# Nanobody variants against the copper chaperone CopZ

A methionine, its flexible hydrophobic side chain set between two cysteines in the sequence, was the most distinctive residue of this site on CopZ, a copper chaperone from Methanococcales. The surface around it was mostly helical, with adjoining loops and a short stretch of strand.

Target sequence: MEELKLKITGMSCQMCVKTIKNLLSELEGVINVDIDLEAGIGIITYDEKIVNEEEILKNEAFELYPAEKLAN

Starting nanobody: DVQLVESGGGLVQAGGSLRLSCAASGFTFSSYGMQWGRQAPGKGREWVSSIFPDGSNVAYASSVKGRFTISRDNAKNTLYLQMNNLKPEDTALYYCAKTGDSYNEEDYWGQGTQVTVSS

Computed backbone of the complex, before any changes:
Amino acid sequence: MEELKLKITGMSCQMCVKTIKNLLSELEGVINVDIDLEAGIGIITYDEKIVNEEEILKNEAFELYPAEKLAN
Amino acid sequence: DVQLVESGGGLVQAGGSLRLSCAASGFTFSSYGMQWGRQAPGKGREWVSSIFPDGSNVAYASSVKGRFTISRDNAKNTLYLQMNNLKPEDTALYYCAKTGDSYNEEDYWGQGTQVTVSS
């Protein structure tokens, strides 16, 4: 299991958070999505044997709410 | 008292259309995001669509995108789901939901309206 930490822009309410969680949960290999609306930070837990960071970042959620990978 | 009352379900042939309504009361409808979900027999509840409080943004599950349209009328406290090109796999109990007030707070779900699509 790996984690992808993101800065997510354009989130203005709890509906944004739930929408992102719903869209990402449809992607095979995504295990958990934890989003802090106020900080604009998302942590995505995924199975690296099934999906990778590029596939996650290409998800429709990030067309709606642009995201950048955060450095460690 | 939050109340969500779904209606507009029924039996329809594949390729047909239905429009679902959700009448809301007991809260300030225009202040909350709303959702549609569905549950087929023997399966868990599946998210279908979401809409922002002011109707400015919408999102759809991949299985319904291009066929379903979510909308809302804040003056009438009503949420809608226009379902076109219906398929047998769309057969389910359809629920509307009020988005929770806080981060990770539980949504409030209605009792549902049945949609049955025959082949």
């Amino acid at each position: 299991m790996e984690e992808l930490k993101l800065k997510i822009t354009g989130m203005s309410c709890q509906m944004c958070v739930k929408t992102i969680k719903n869209l990402l949960s449809e992607l095979e290999g995504v295990i958990n999505v934890d989003i802090d609306l106020e900080a604009g930070i998302g942590i995505i837990t995924y199975d690296e044997k099934i999906v990778n960071e590029e596939e996650i970042l290409k998800n429709e959620a990030f067309e709606l709410y642009p995201a950048e990978k955060l450095a460690n | 008292d939050v109340q969500l009352v779904e209606s507009g379900g029924g039996l329809v042939q594949a390729g047909g259309s239905l429009r679902l309504s959700c009448a809301a009361s007991g809260f300030t409808f225009s202040s909350y995001g709303m959702q549609w979900g569905r549950q087929a027999p023997g399966k868990g509840r599946e998210w279908v669509s979401s809409i922002f409080p002011d109707g400015s943004n919408v999102a759809y599950a991949s299985s319904v995108k291009g066929r379903f349209t979510i909308s809302r009328d804040n003056a009438k406290n009503t949420l809608y789901l226009q379902m076109n090109n219906l398929k047998p796999e769309d057969t389910a109990l359809y629920y509307c939901a009020k988005t929770g007030d806080s981060y990770n707070e539980e949504d409030y779900w209605g009792q549902g309206t049945q949609v049955t699509v025959s082949s």

Every structure described here, like every gain, loss or neutral effect, was estimated by computation rather than measured. All replacements were in the binder, and each mutant was built on and compared with the running best, initially the starting nanobody.

## 1. M34F, D101G and D107E

With M34F in CDR1 and D101G and D107E in CDR3, computed binding went down. Neither this mutant nor the start could be placed reliably on CopZ, so no contacts explained the loss.

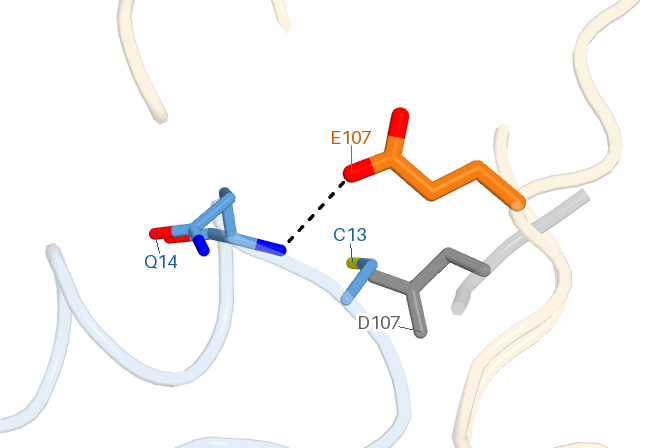
D107E near target C13 and Q14, with the old binder laid onto the new pose and the old side chain in gray, the new in orange and target residues in blue. Each close-up shows one of several predicted models, with close polar atoms joined by dashes; the description keeps to bonds found in a majority of the models.

## 2. S50G

Removing a CDR2 side chain through S50G left the prediction about level. The binding geometry was uncertain with either residue, and the start remained the running best.

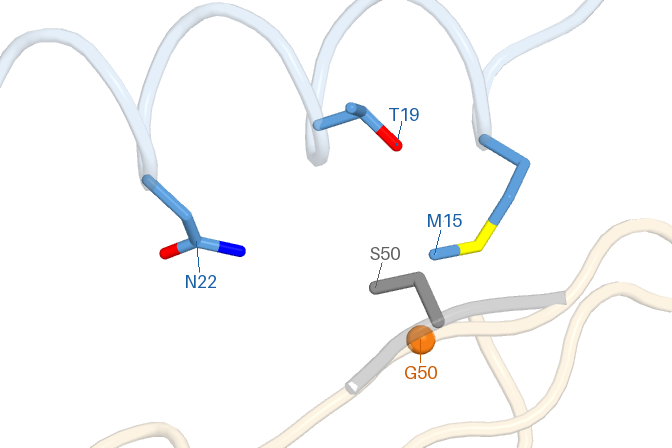
S50G beside target M15, T19 and N22.

## 3. F52L and Y103Q

F52L in CDR2 and Y103Q in CDR3 together brought a large predicted gain. The binder now took up a well-defined position, with L52 against target M15 and C16, and Q103 grazing target Q14, K21 and I35. One or both aromatic rings may have been too bulky for this surface, though neither replacement was tested alone. Both were carried forward.

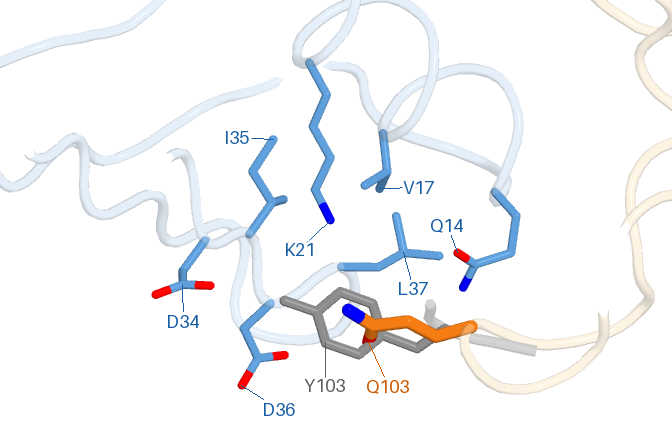
Y103Q with target Q14, K21, I35 and their neighbours.

## 4. N57Q

The CDR2 mutant N57Q came out behind in the prediction. Like asparagine, glutamine lay against target L64 and Y65 and hydrogen-bonded to Y65, but binder L52 lost its packing with target C16. Accommodating the extra methylene may have displaced the loop.

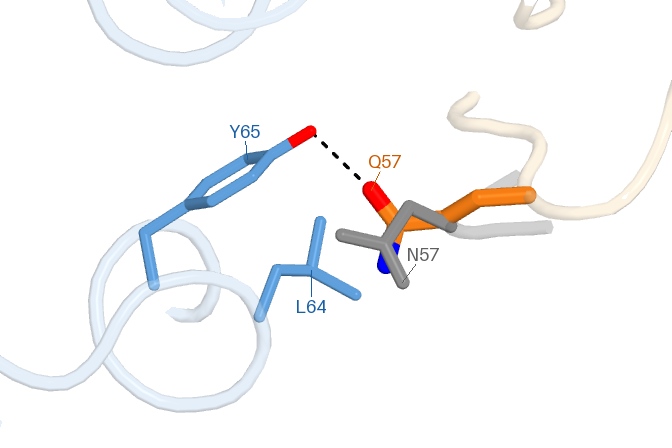
N57Q beside target L64 and Y65.

## 5. V58T

V58T in CDR2 made no appreciable difference to computed binding and was not kept. Valine and the similarly shaped threonine both only brushed target L64, so the added hydroxyl probably had little to act on.

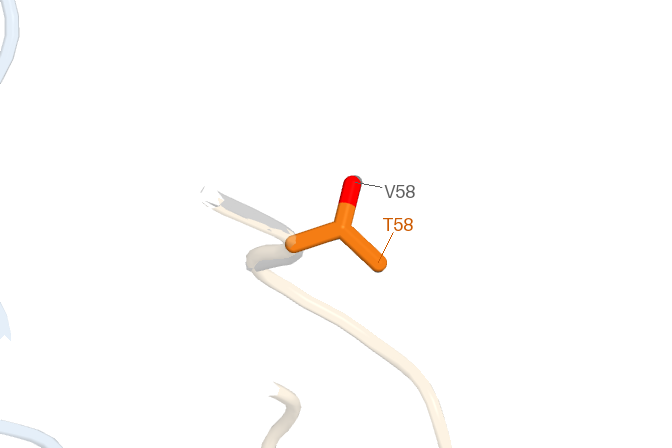
V58T, with no target residue close enough to be drawn.

## 6. G33F

G33F in CDR1 caused a large predicted loss. Glycine had been just within reach of target M15, whereas the phenylalanine mutant had no dependable placement. There was probably no room for a ring here, or the loop needed glycine's backbone freedom.

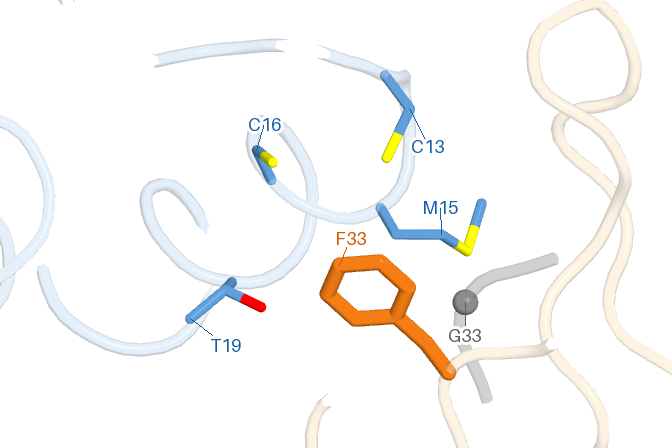
G33F with target C13, M15, C16 and T19.

## 7. N57V, V58I and D101N

Combining N57V and V58I in CDR2 with D101N in CDR3 sent computed binding sharply down. V57 gave up asparagine's hold on target L64 and Y65, while position 58 moved from the edge of L64 onto target M15 and T19, suggesting a shifted binder. Position 101 still skimmed target Q14. Binder S50 lost its hydrogen bond to target T19, and binder L52 and D107 lost their packing with target C16 and K18, respectively. No single replacement could be blamed.

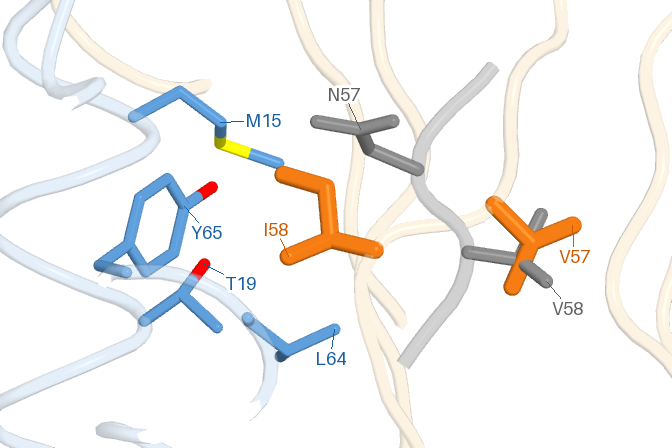
N57V and V58I with target M15, T19, L64 and Y65, the old binder laid onto the new pose.

## 8. A59S and G100P

The mutant with A59S in CDR2 and G100P in CDR3 fell far behind in the prediction. Position 59 went from light contact with target T19, L23 and L64 to T19 alone, and position 100 now grazed target K18 as well as Q14. The hydrogen bond from binder S50 to target T19 disappeared. Either a rigid proline or a hydroxyl near the leucines could have disturbed the fit.

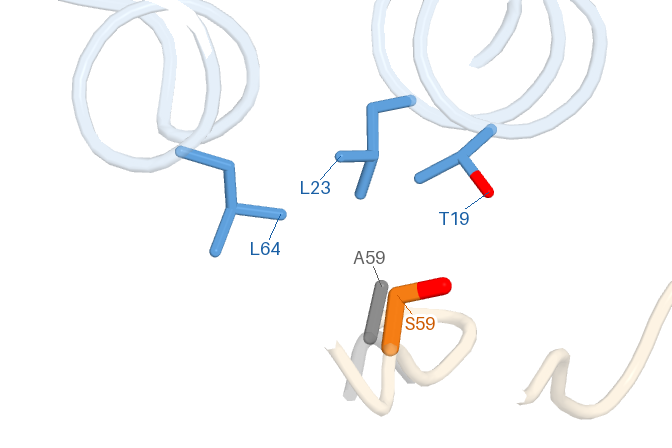
A59S near target T19, L23 and L64.

## 9. V58T, T99E and D101E

With V58T in CDR2 and T99E and D101E in CDR3, computed binding went up. T99 had rested against target M15, but the longer E99 lay along C13, Q14 and M15 and hydrogen-bonded to the backbone of Q14 and M15. A carboxylate suits the start of a helix, where backbone NH groups are exposed. Binder Q103 also gained packing with target L37 and a hydrogen bond to its backbone.

T58 stayed peripheral, near target E60 and L64, and position 101 lost its faint contact with target Q14. The contacts pointed to T99E, though its effect was not isolated. All three replacements entered the running best.

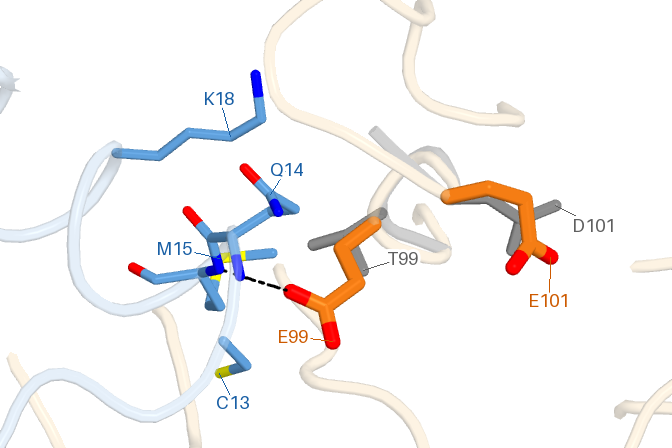
T99E and D101E with target C13, Q14, M15 and K18.

## 10. N57D

N57D in CDR2 produced a large predicted loss. Asparagine's packing with target L64 and Y65 and its hydrogen bond dwindled to a glancing contact with Y65. Binder E99 and Q103 also lost packing with target Q14 and L37, respectively. Since aspartate is almost the same size, its charge or its lack of a hydrogen-bond donor was the likely cause.

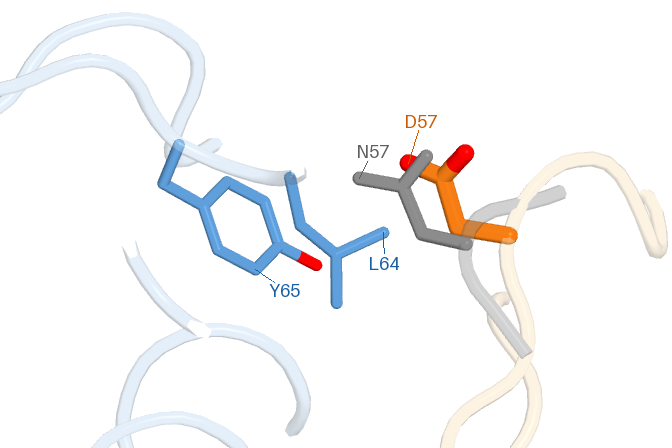
N57D beside target L64 and Y65.

## 11. L52K

L52K in CDR2 came out ahead in the prediction and became the running best. Leucine had contacted target M15 and C16, and lysine kept only C16. Meanwhile, the hydrogen bond from binder N57 switched from target Y65 to the backbone of L64. Lysine's unbranched chain may have let the loop settle better, but it formed no salt bridge, and the contacts did not fully explain the gain.

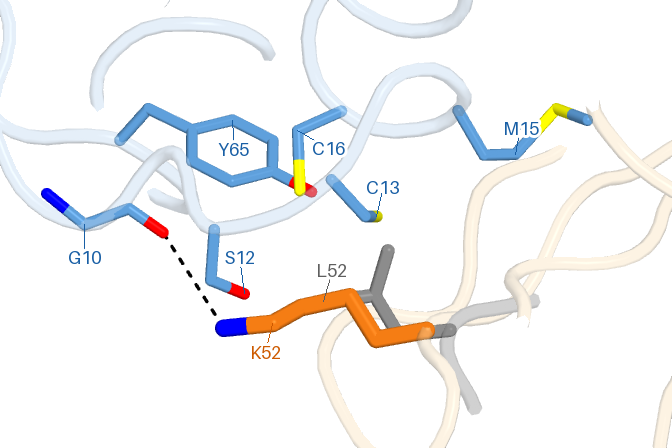
L52K among target G10, S12, C13, M15, C16 and Y65.

## 12. M34I, K52Y and S102L

M34I, K52Y and S102L, one in each CDR, drove computed binding far down. Binder K52 had leaned on target C16, while M34 and S102 had lightly touched target M15 and Q14, respectively. The mutant could not be positioned with confidence. Crowding by a ring at 52 would fit the behaviour of the F52 designs, but the other replacements might also have contributed.

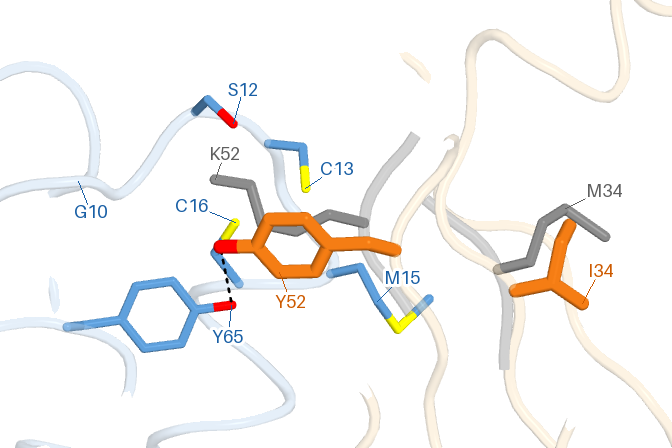
K52Y and M34I with target C13, M15, C16 and nearby residues.

## 13. G33V, K52L and Q103I

A large predicted loss followed G33V in CDR1, K52L in CDR2 and Q103I in CDR3. No reliable complex remained. Binder Q103 had hydrogen-bonded to the backbone of target I35 and L37, which isoleucine's side chain cannot do, and V33 added bulk near target M15. Leucine at 52 had earlier sat against target C16 in a well-defined complex, so the other replacements were likelier causes of the collapse.

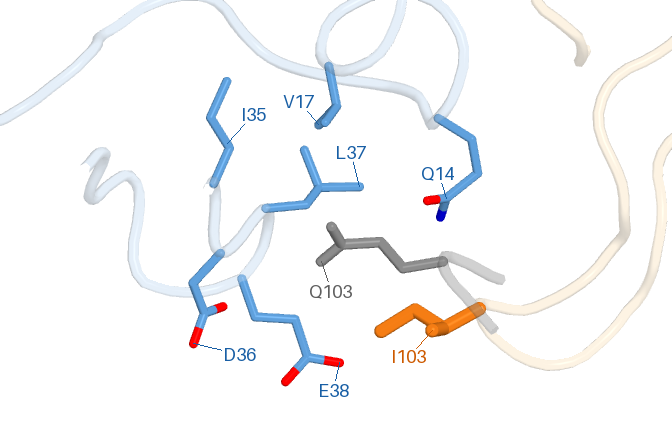
Q103I near target Q14, I35 and L37, with the mutant laid onto the earlier design's pose.

## 14. E99W and Q103L

The CDR3 pair E99W and Q103L finished far behind in the prediction. The original side chains had bonded to the target backbone, E99 at Q14 and M15 and Q103 at I35 and L37, whereas the mutant's placement was unresolved. Hydrophobic bulk apparently could not stand in for those polar contacts.

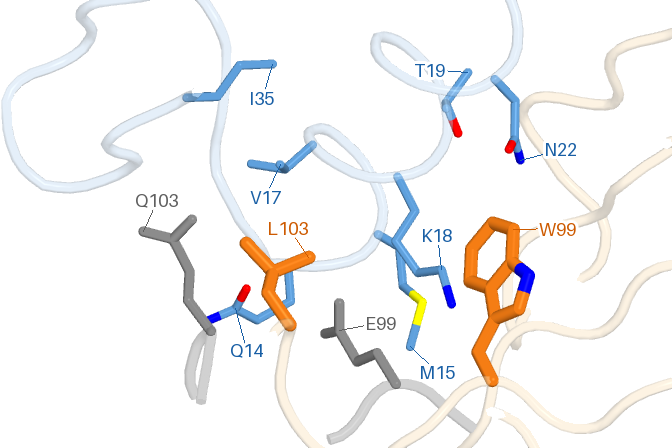
Q103L and E99W with target Q14, M15, K18, I35 and their neighbours.

## 15. M34Y, S50T and Q103V

With M34Y in CDR1, S50T in CDR2 and Q103V in CDR3, computed binding dropped steeply. Position 34 still grazed target M15, and T50 preserved serine's packing with M15 and hydrogen bond to target T19. V103, however, lost glutamine's hydrogen bonds and its contact with target L37, merely brushing Q14. Binder E99 also lost packing with M15. Q103V was the leading suspect, although it was not tested alone.

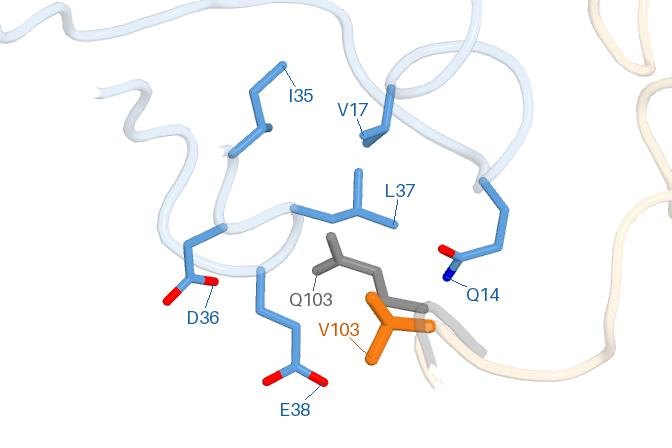
Q103V with target Q14, V17 and I35 through E38.

## 16. S50Y

On its own, S50Y in CDR2 gave a large predicted loss. Serine had fitted against target M15 while hydrogen-bonding to T19, and with tyrosine no trustworthy arrangement emerged. The space probably admitted a small hydroxyl-bearing residue but not a ring.

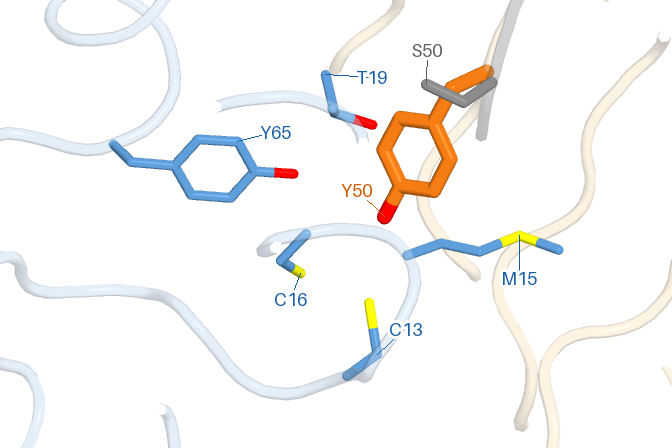
S50Y among target C13, M15, C16, T19 and Y65.

## 17. Q103R

Q103R in CDR3 lowered computed binding. Arginine formed a salt bridge with target D34, but gave up the hydrogen bonds to target Q14, I35 and L37 and the packing with L37. A surface charge pair seemed to be worth less than glutamine's close match to the backbone.

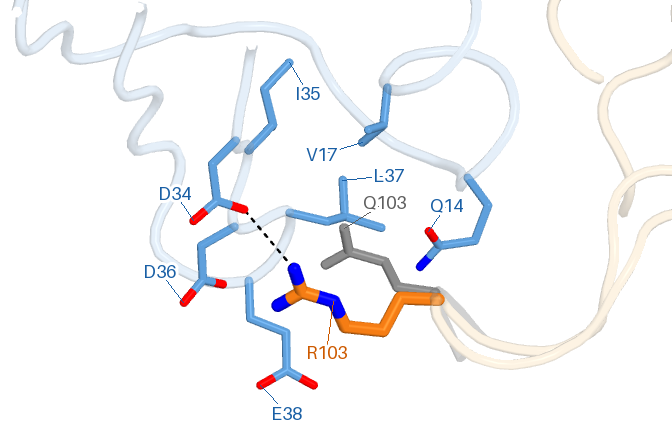
Q103R with target Q14, V17 and D34 through E38.

## 18. E99F

The CDR3 replacement E99F came out far behind in the prediction. Phenylalanine lay against target M15 and K18 but could not reproduce glutamate's hydrogen bonds to the backbone. Binder Q35 and S50 lost their packing with M15, and binder K52 moved from target C16 to M15. The ring appeared to disrupt the fit around the methionine as well as remove a polar anchor.

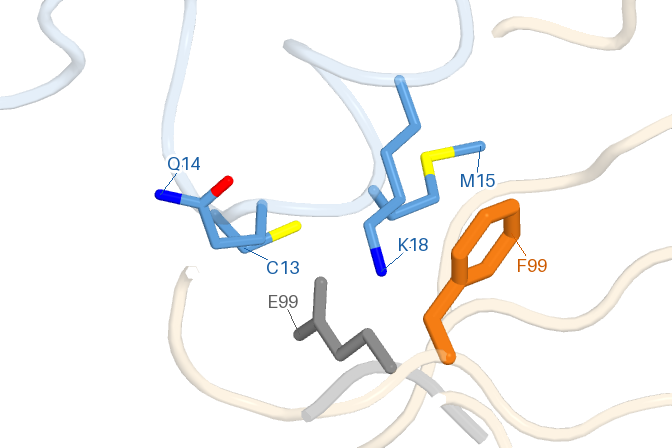
E99F beside target C13, Q14, M15 and K18.

## 19. S50G and N57I

Pairing S50G and N57I in CDR2 led to a predicted loss. G50 lacked the hydrogen bond to target T19 and scarcely reached M15. I57 retained packing with target L64 and Y65 but not the bond to the L64 backbone. Binder K52 gained a hydrogen bond to target S12, while binder E99 lost packing with M15. Either replacement could have mattered, since S50G had been neutral only in a binder with no defined interface.

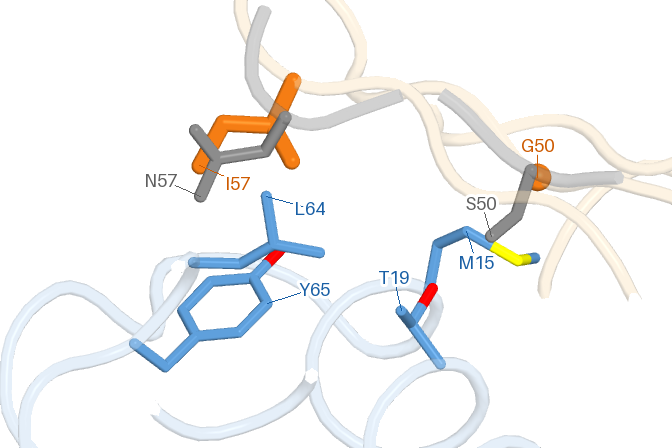
N57I and S50G with target M15, T19, L64 and Y65.

## The overall best and what CopZ wants from a binder

Mutant 11 was the overall best, far ahead of the start in the prediction and with a confidently modelled interface. Relative to the start, it carried F52K, V58T, T99E, D101E and Y103Q.

Final sequence: DVQLVESGGGLVQAGGSLRLSCAASGFTFSSYGMQWGRQAPGKGREWVSSIKPDGSNTAYASSVKGRFTISRDNAKNTLYLQMNNLKPEDTALYYCAKEGESQNEEDYWGQGTQVTVSS

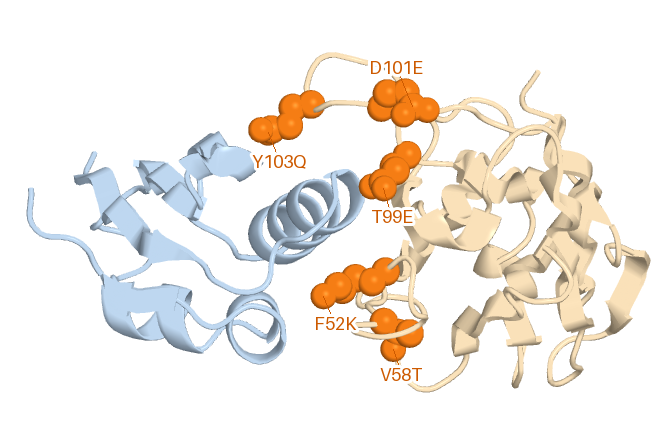
The whole final complex, with the target in pale blue, the binder in pale orange and side chains that differ from the start as orange spheres.

The predictions favored a close fit around target M15, secured by hydrogen bonds to the target backbone. In the binder's CDR3, that meant glutamate at 99 for the helix start at Q14 and M15, and glutamine at 103 for I35 and L37. In CDR2, it meant a small serine at 50 for target M15 and T19, lysine in preference to leucine at 52 for C16, and asparagine's short, neutral amide at 57 for L64 and Y65.

Other modelled contacts came from positions that were never varied alone, if at all. Binder Q35 and P53 met target M15 and C13, respectively, and binder D107 formed a salt bridge with target K18. From the framework, W47 covered target N22 and L23, S62 hydrogen-bonded to target E26, and K65 paired with target E60.

The predictions tolerated valine or threonine at binder position 58. They disfavored aromatic rings at 33, 50 and 99, a longer or acidic residue at 57, and arginine at 103. On the weaker evidence of combined replacements, they also argued against rings at 52 and hydrophobic side chains at 57 and 103.